# Mutating a minibinder against retinal rod phosphodiesterase subunit delta

The target was retinal rod rhodopsin-sensitive cGMP 3',5'-cyclic phosphodiesterase subunit delta.

Target sequence: MSATDERAKEILRGFKLNWMNLRDAETGKILWQGTEDLSVPGVEHEARVPKKILKCKAVSRELNFSSAEQMEKFRLEQKVYFKGQCLEEWFFEFGFVIPNSTNTWQSLIEAAPESQMMPANVLTGNVIIETKFYDDDLLVSTSRVRLFYV

Starting binder sequence: DEAVRRLIRELGATEENYEMALEYLRRMVGDEMSEEELREFAMILLRNAVKEAQRAARRRGEGSVPPAEIGREEFEEQIRKAFRYSFFYEPRQ

In silico complex, binder last:
Amino acid sequence: MSATDERAKEILRGFKLNWMNLRDAETGKILWQGTEDLSVPGVEHEARVPKKILKCKAVSRELNFSSAEQMEKFRLEQKVYFKGQCLEEWFFEFGFVIPNSTNTWQSLIEAAPESQMMPANVLTGNVIIETKFYDDDLLVSTSRVRLFYV
Amino acid sequence: DEAVRRLIRELGATEENYEMALEYLRRMVGDEMSEEELREFAMILLRNAVKEAQRAARRRGEGSVPPAEIGREEFEEQIRKAFRYSFFYEPRQ
Repeated sequence: MSATDERAKEILRGFKLNWMNLRDAETGKILWQGTEDLSVPGVEHEARVPKKILKCKAVSRELNFSSAEQMEKFRLEQKVYFKGQCLEEWFFEFGFVIPNSTNTWQSLIEAAPESQMMPANVLTGNVIIETKFYDDDLLVSTSRVRLFYV
Repeated sequence: DEAVRRLIRELGATEENYEMALEYLRRMVGDEMSEEELREFAMILLRNAVKEAQRAARRRGEGSVPPAEIGREEFEEQIRKAFRYSFFYEPRQ
């Protein structure tokens, strides 16, 4: 096992996603909150979000995470799969992570002005968010979450 | 129907352009949508594919290009791009 693979395992071992909120960015109202560590690899997580989120023009995502290890450039690459086809890829950068810290990371996710979201019955159970967690170029973890719109 | 054909013409598109968008949607979501929903969403997809084609032409410095003058394979690519943007969120940065 290479030194880089060992470093990735160390970072992952000291990492925990404590909670996540999804808010309507226009009203500030929390629409969904989860306390399951959705960053854990090797399982397909499930998230049941309210279907009214599909009417939001923008969603604020708040991630609270703890890390024992220092990270130089913590970032996410997320792929949105619909029925197995990758339709979107998203990039978010947090940056430097202080060792033994807990942080809240806010990101904004918007619908394009000309967009109209698919109905919940089309999307529910058919959308997977694949998240790759990186420290700079070092892949730390890959996780998957299947979305249900309820 | 006649309202649909009118909207197609207002976009400067053709019925073939619309049928391409409709066929794409049937492949992607046809099992989950009624035929009426498919027709409605195909119009949204067509409008956005025309916008994507115009953006591509502008990036090449070609000005506005009527959708009817765009080759079939190129317009299919614009439909695929438009599907992504028409119906899914993107991060804003």

All structures and binding outcomes described here were predicted by computation, not measured.

## Met33 to Trp and Phe41 to Tyr

Binder Met33 lay against target Pro119 and Val122, and binder Phe41 against target Met118 and Pro119. Changing them to Trp and Tyr, respectively, was computed to be unfavorable. No reliable binding pose emerged, perhaps because this nonpolar patch could not accommodate the added bulk or hydroxyl. The starting design remained the running best.

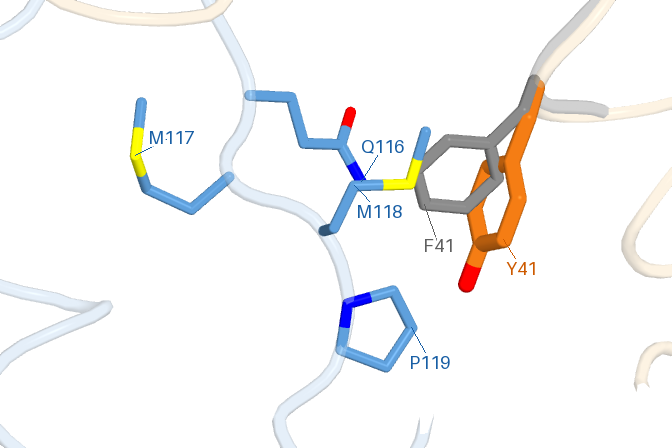
Binder Phe41 (gray) to Tyr (orange), overlaid on the earlier pose, with target Gln116, Met117, Met118 and Pro119 in blue. Dashes in these pictures mark polar contacts in a single prediction; only those that persist from model to model count as bonds in the text.

## Asn48 to Leu and Tyr89 to Pro

This variant put Leu at binder Asn48, which grazed target Glu114, and Pro at binder Tyr89. The tyrosine had hydrogen-bonded to target Ile53, Cys56 and Trp90 and rested against Ile109, Glu110, Ala111 and Met117. The pair was computed to be unfavorable, leaving the binder's placement uncertain. Proline was the likelier cause, having neither an aromatic ring nor a backbone NH.

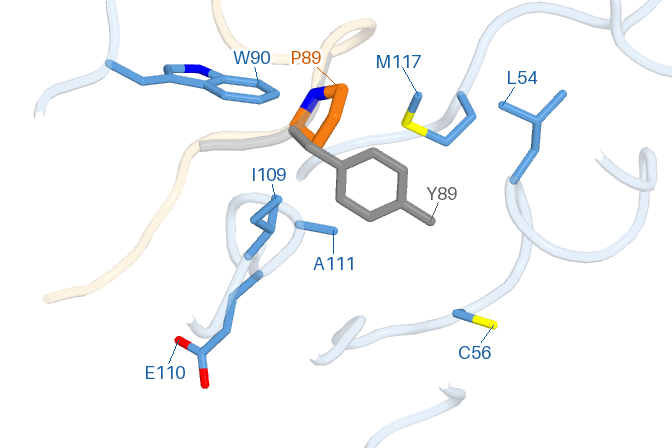
Binder Tyr89 to Pro, with target Cys56, Trp90, Ile109 and Met117.

## Leu25 to Val and Arg92 to Lys

Binder Leu25, just reaching target Met118, became Val. Binder Arg92, which formed a salt bridge with target Glu110 and a backbone hydrogen bond with target Leu108, became Lys. Together they were computed to be unfavorable, with no dependable pose. The contacts did not explain why such conservative mutations hurt.

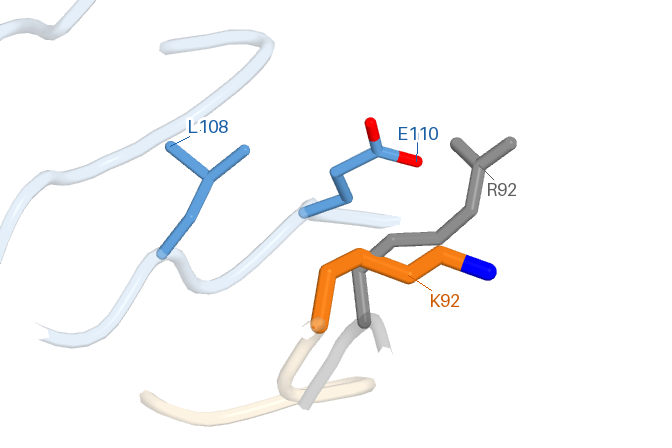
Binder Arg92 to Lys, with target Leu108 and Glu110.

## Phe87 to Arg

Binder Phe87 rested on target Met118. Arginine here was computed to be unfavorable, and the complex could not be modelled with confidence. Placing a charge in nonpolar surroundings was probably costly.

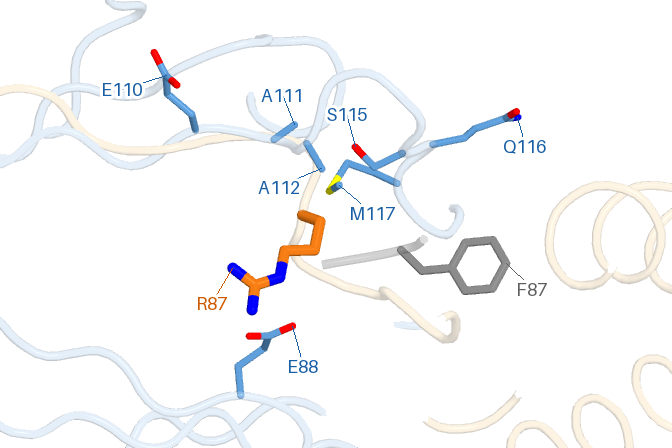
Binder Phe87 to Arg, overlaid on the earlier pose, with target Glu88, Glu110, Gln116 and Met117.

## Leu25 to Met

Methionine replaced binder Leu25, at the fringe of target Met118. The effect was computed to be neutral, and the mutation was not kept. Binder Met25 and Ile44 now packed against target Met118, but binder Val29 lost its hold on target Met118 and Val122, so gains and losses may have cancelled.

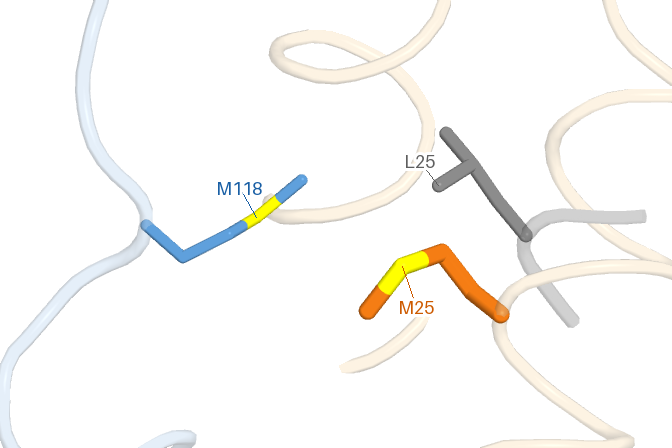
Binder Leu25 to Met, with target Met118.

## Phe87 to Tyr

Mutating binder Phe87 to Tyr added a hydroxyl to the ring that touched target Met118. This was computed to be unfavorable and gave no trustworthy pose. As with arginine, a polar group seemed poorly suited to the site.

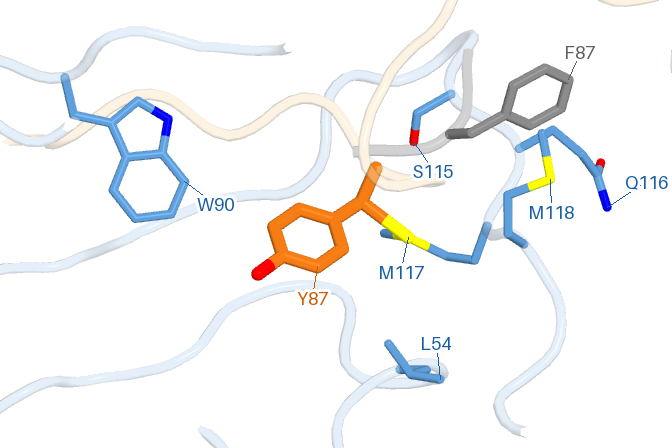
Binder Phe87 to Tyr, with target Leu54, Trp90, Met117 and Met118.

## Glu32 to Val

Binder Glu32 made a salt bridge with target Lys83, a backbone hydrogen bond to Asn121 and a contact with Val122. Its mutation to Val was computed to be unfavorable, and the pose became uncertain. Losing the charge pair may have been responsible, along with valine's weak preference for helices.

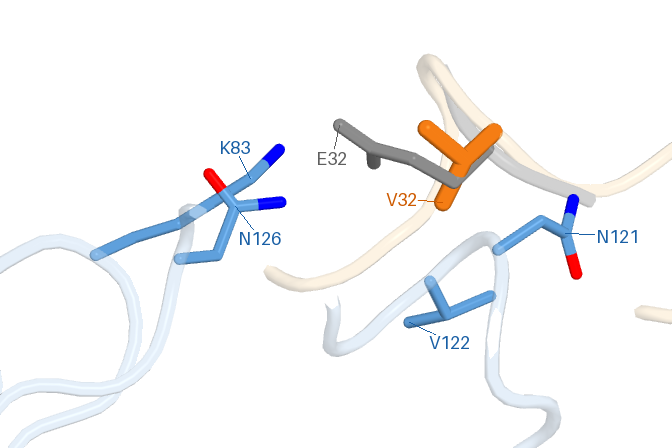
Binder Glu32 to Val, with target Lys83, Asn121 and Val122.

## Phe87 to Ile

The ring of binder Phe87, against target Met118, was exchanged for isoleucine's branched chain. Computed to be favorable, this variant became the running best. Ile87 nestled against target Phe82, Leu87 and Leu123, and probably fitted that hydrophobic cluster better than a flat ring. Beside it, binder Ser86 gained a backbone hydrogen bond with target Met118, and binder Phe88 reached target Trp90.

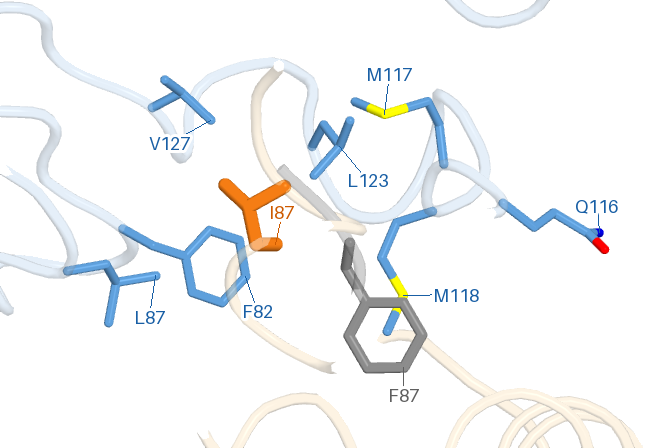
Binder Phe87 to Ile, with target Phe82, Leu87, Met118 and Leu123.

## Asn48 to Tyr and Arg92 to Ala

Binder Asn48, skimming target Glu114 and Ser115, became Tyr, while binder Arg92, touching target Leu108 and salt-bridged to Glu110, became Ala. The combination was computed to be neutral and was set aside. Tyr48 leaned on target Glu114, and Ala92 retained both packing partners and the backbone bond to target Leu108. The salt bridge therefore looked dispensable, unless the tyrosine compensated for it.

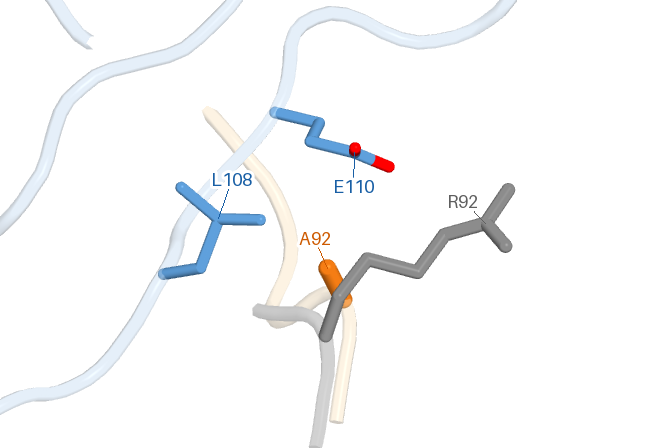
Binder Arg92 to Ala, with target Leu108 and Glu110.

## Tyr89 to Trp and Arg92 to Val

Tryptophan replaced binder Tyr89, which now hydrogen-bonded to the target backbone at Ile53, Leu54 and Cys56. Valine replaced binder Arg92, the charge partner of target Glu110. This variant was computed to be strongly favorable, and both mutations joined the running best.

Trp89 kept the bond to target Cys56 and packed among target Ile53, Leu54, Val59, Ile109, Glu110, Ala111 and Met117. Val92 gave up the salt bridge but preserved the backbone bond to target Leu108. The larger indole plausibly filled the mostly nonpolar pocket better, and valine may have favored an extended backbone, but their contributions could not be separated.

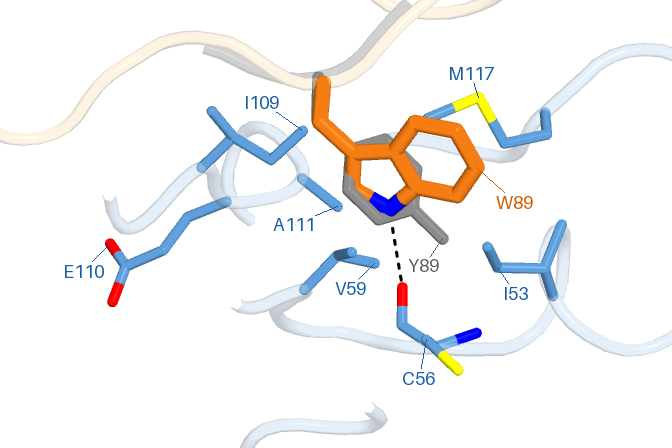
Binder Tyr89 to Trp, with target Ile53, Cys56, Val59, Ile109 and Met117.

## Ile87 to Leu and Gln93 to Arg

Binder Ile87, seated against target Phe82, Leu87 and Leu123, became Leu, and binder Gln93, which had no lasting target contact, became Arg. The result was computed to be strongly unfavorable, with no reliable pose. Moving the side chain's branch point may have spoiled the fit, although the new terminal arginine could also have contributed.

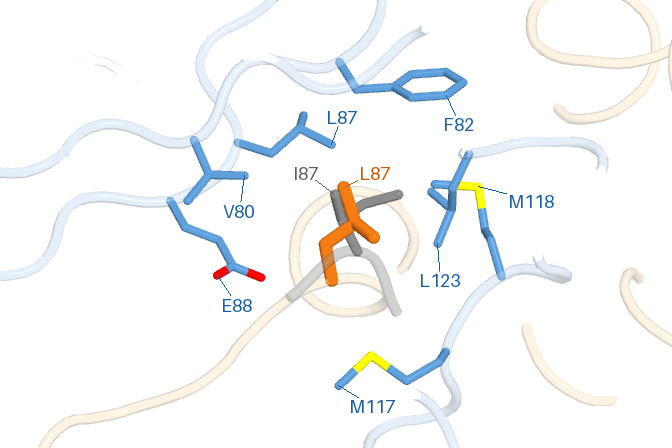
Binder Ile87 to Leu, with target Val80, Phe82, Leu87 and Leu123.

## Glu32 to Leu and Trp89 to Tyr

Leucine replaced binder Glu32, the partner of target Lys83, while binder Trp89, in the pocket by target Val59, reverted to Tyr. These mutations were computed to be unfavorable. Leu32 touched target Lys83 and Val122, and binder Asp31 took over the salt bridge. Tyr89 regained hydrogen bonds to target Ile53 and Leu54 in place of packing. Filling the pocket may have mattered more than those bonds, though either mutation could have caused the decline.

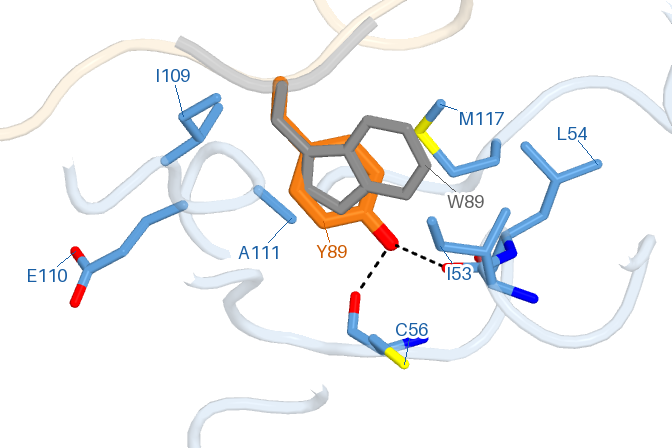
Binder Trp89 to Tyr, with target Ile53, Leu54, Cys56 and Met117.

## Ile44 to Ser

Binder Ile44, in contact with target Gln116, was shortened to Ser. The mutation was computed to be neutral and was not carried forward. Serine scarcely reached the glutamine, suggesting that this contact contributed little.

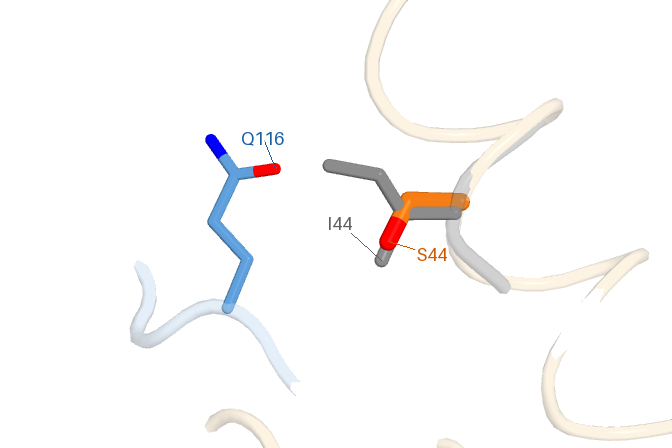
Binder Ile44 to Ser, with target Gln116.

## Arg84 to Tyr

In the running best, binder Arg84 formed a salt bridge with target Glu88. Tyrosine in its place was computed to be favorable and was retained. It lay across target Val80, Leu87, Glu88 and Trp90 and hydrogen-bonded to that tryptophan. Binder Arg80 took up the salt bridge and bonded to the backbone of target Leu87. The gain probably came from covering nonpolar strand surface without sacrificing charge pairing.

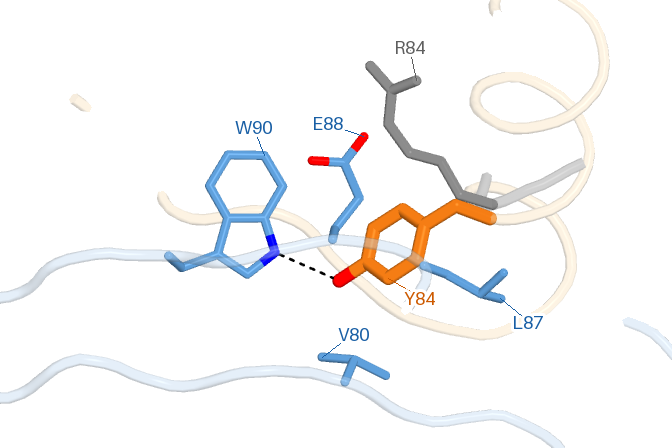
Binder Arg84 to Tyr, with target Val80, Leu87, Glu88 and Trp90.

## Ile87 to Pro

Proline was substituted for binder Ile87, which faced target Phe82, Leu87 and Leu123. The change was computed to be strongly unfavorable, and no convincing complex emerged. Proline likely distorted the binder's fourth helix while removing a well-fitted side chain.

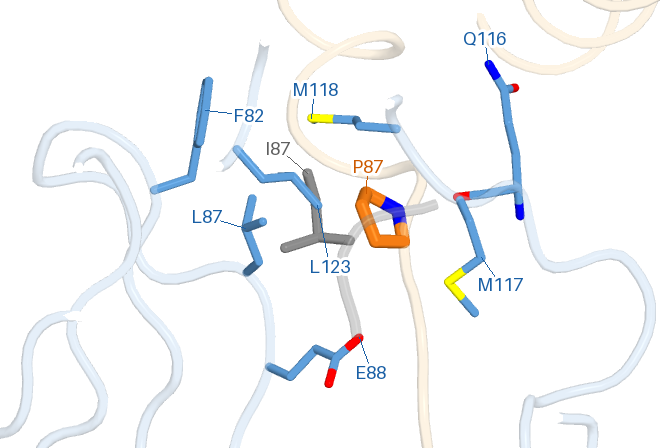
Binder Ile87 to Pro, with target Phe82, Leu87, Met118 and Leu123.

## Phe83 to Met

Binder Phe83 spanned target Phe82, Leu87 and Met118. Replacing it with Met was computed to be unfavorable. Methionine reached only target Phe82, and binder Arg80 lost its bonds to target Leu87 and Glu88. A broad, rigid ring apparently bridged this surface better than a flexible chain.

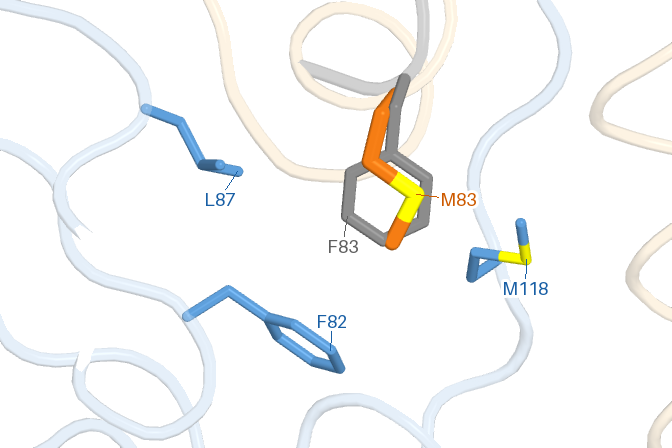
Binder Phe83 to Met, with target Phe82, Leu87 and Met118.

## Trp89 to Gln

Binder Trp89, whose pocket included target Ile53, Leu54, Val59, Ile109 and Met117, became Gln. This mutation was computed to be strongly unfavorable. Glutamine preserved the hydrogen bond to target Cys56 but packed only against Glu110 and Ala111, implying that the bond could not substitute for hydrophobic bulk.

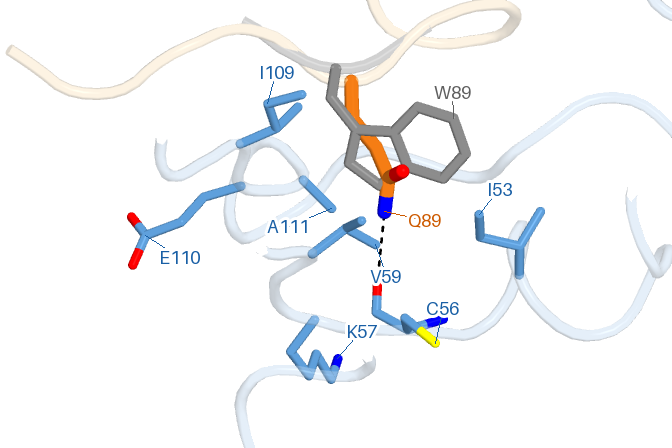
Binder Trp89 to Gln, with target Ile53, Cys56, Val59, Glu110 and Ala111.

## The final design and what the target wants

The best design overall carried Arg84 to Tyr, Phe87 to Ile, Tyr89 to Trp and Arg92 to Val. Relative to the start, it was computed to be strongly favorable, with a confidently predicted interface.

Final binder sequence: DEAVRRLIRELGATEENYEMALEYLRRMVGDEMSEEELREFAMILLRNAVKEAQRAARRRGEGSVPPAEIGREEFEEQIRKAFYYSIFWEPVQ

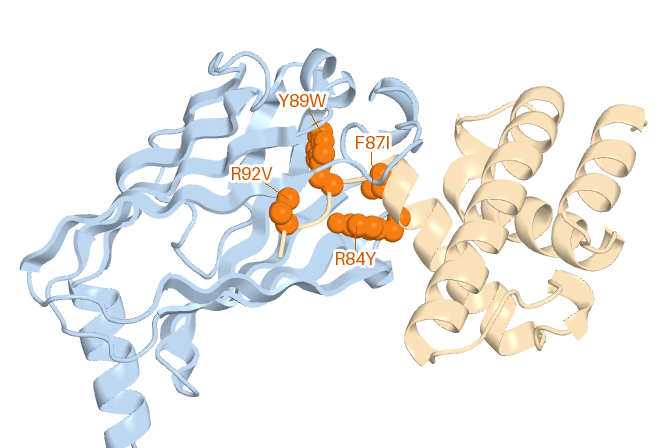
The final complex, with the target pale blue, the binder pale orange and the mutated side chains as orange spheres.

The predictions favored an interface carried by the binder's fourth helix and the loop after it. On the helix, they preferred aromatic rings at binder positions 83 and 84, Phe and Tyr respectively, and Ile at 87, together covering the hydrophobic surface around target Phe82 and Leu87. In the loop, they favored Trp at 89, filling the pocket by target Val59 and Ile109, together with Val at 92, where backbone pairing seemed to matter more than charge.

Elsewhere on the binder, the predictions supported keeping Glu32 opposite target Lys83, and tolerated Met at 25 and Ser at 44. They disfavored Arg, Tyr or Pro at binder position 87, probably even Leu there, and the loss of an aromatic ring at 83 or 89.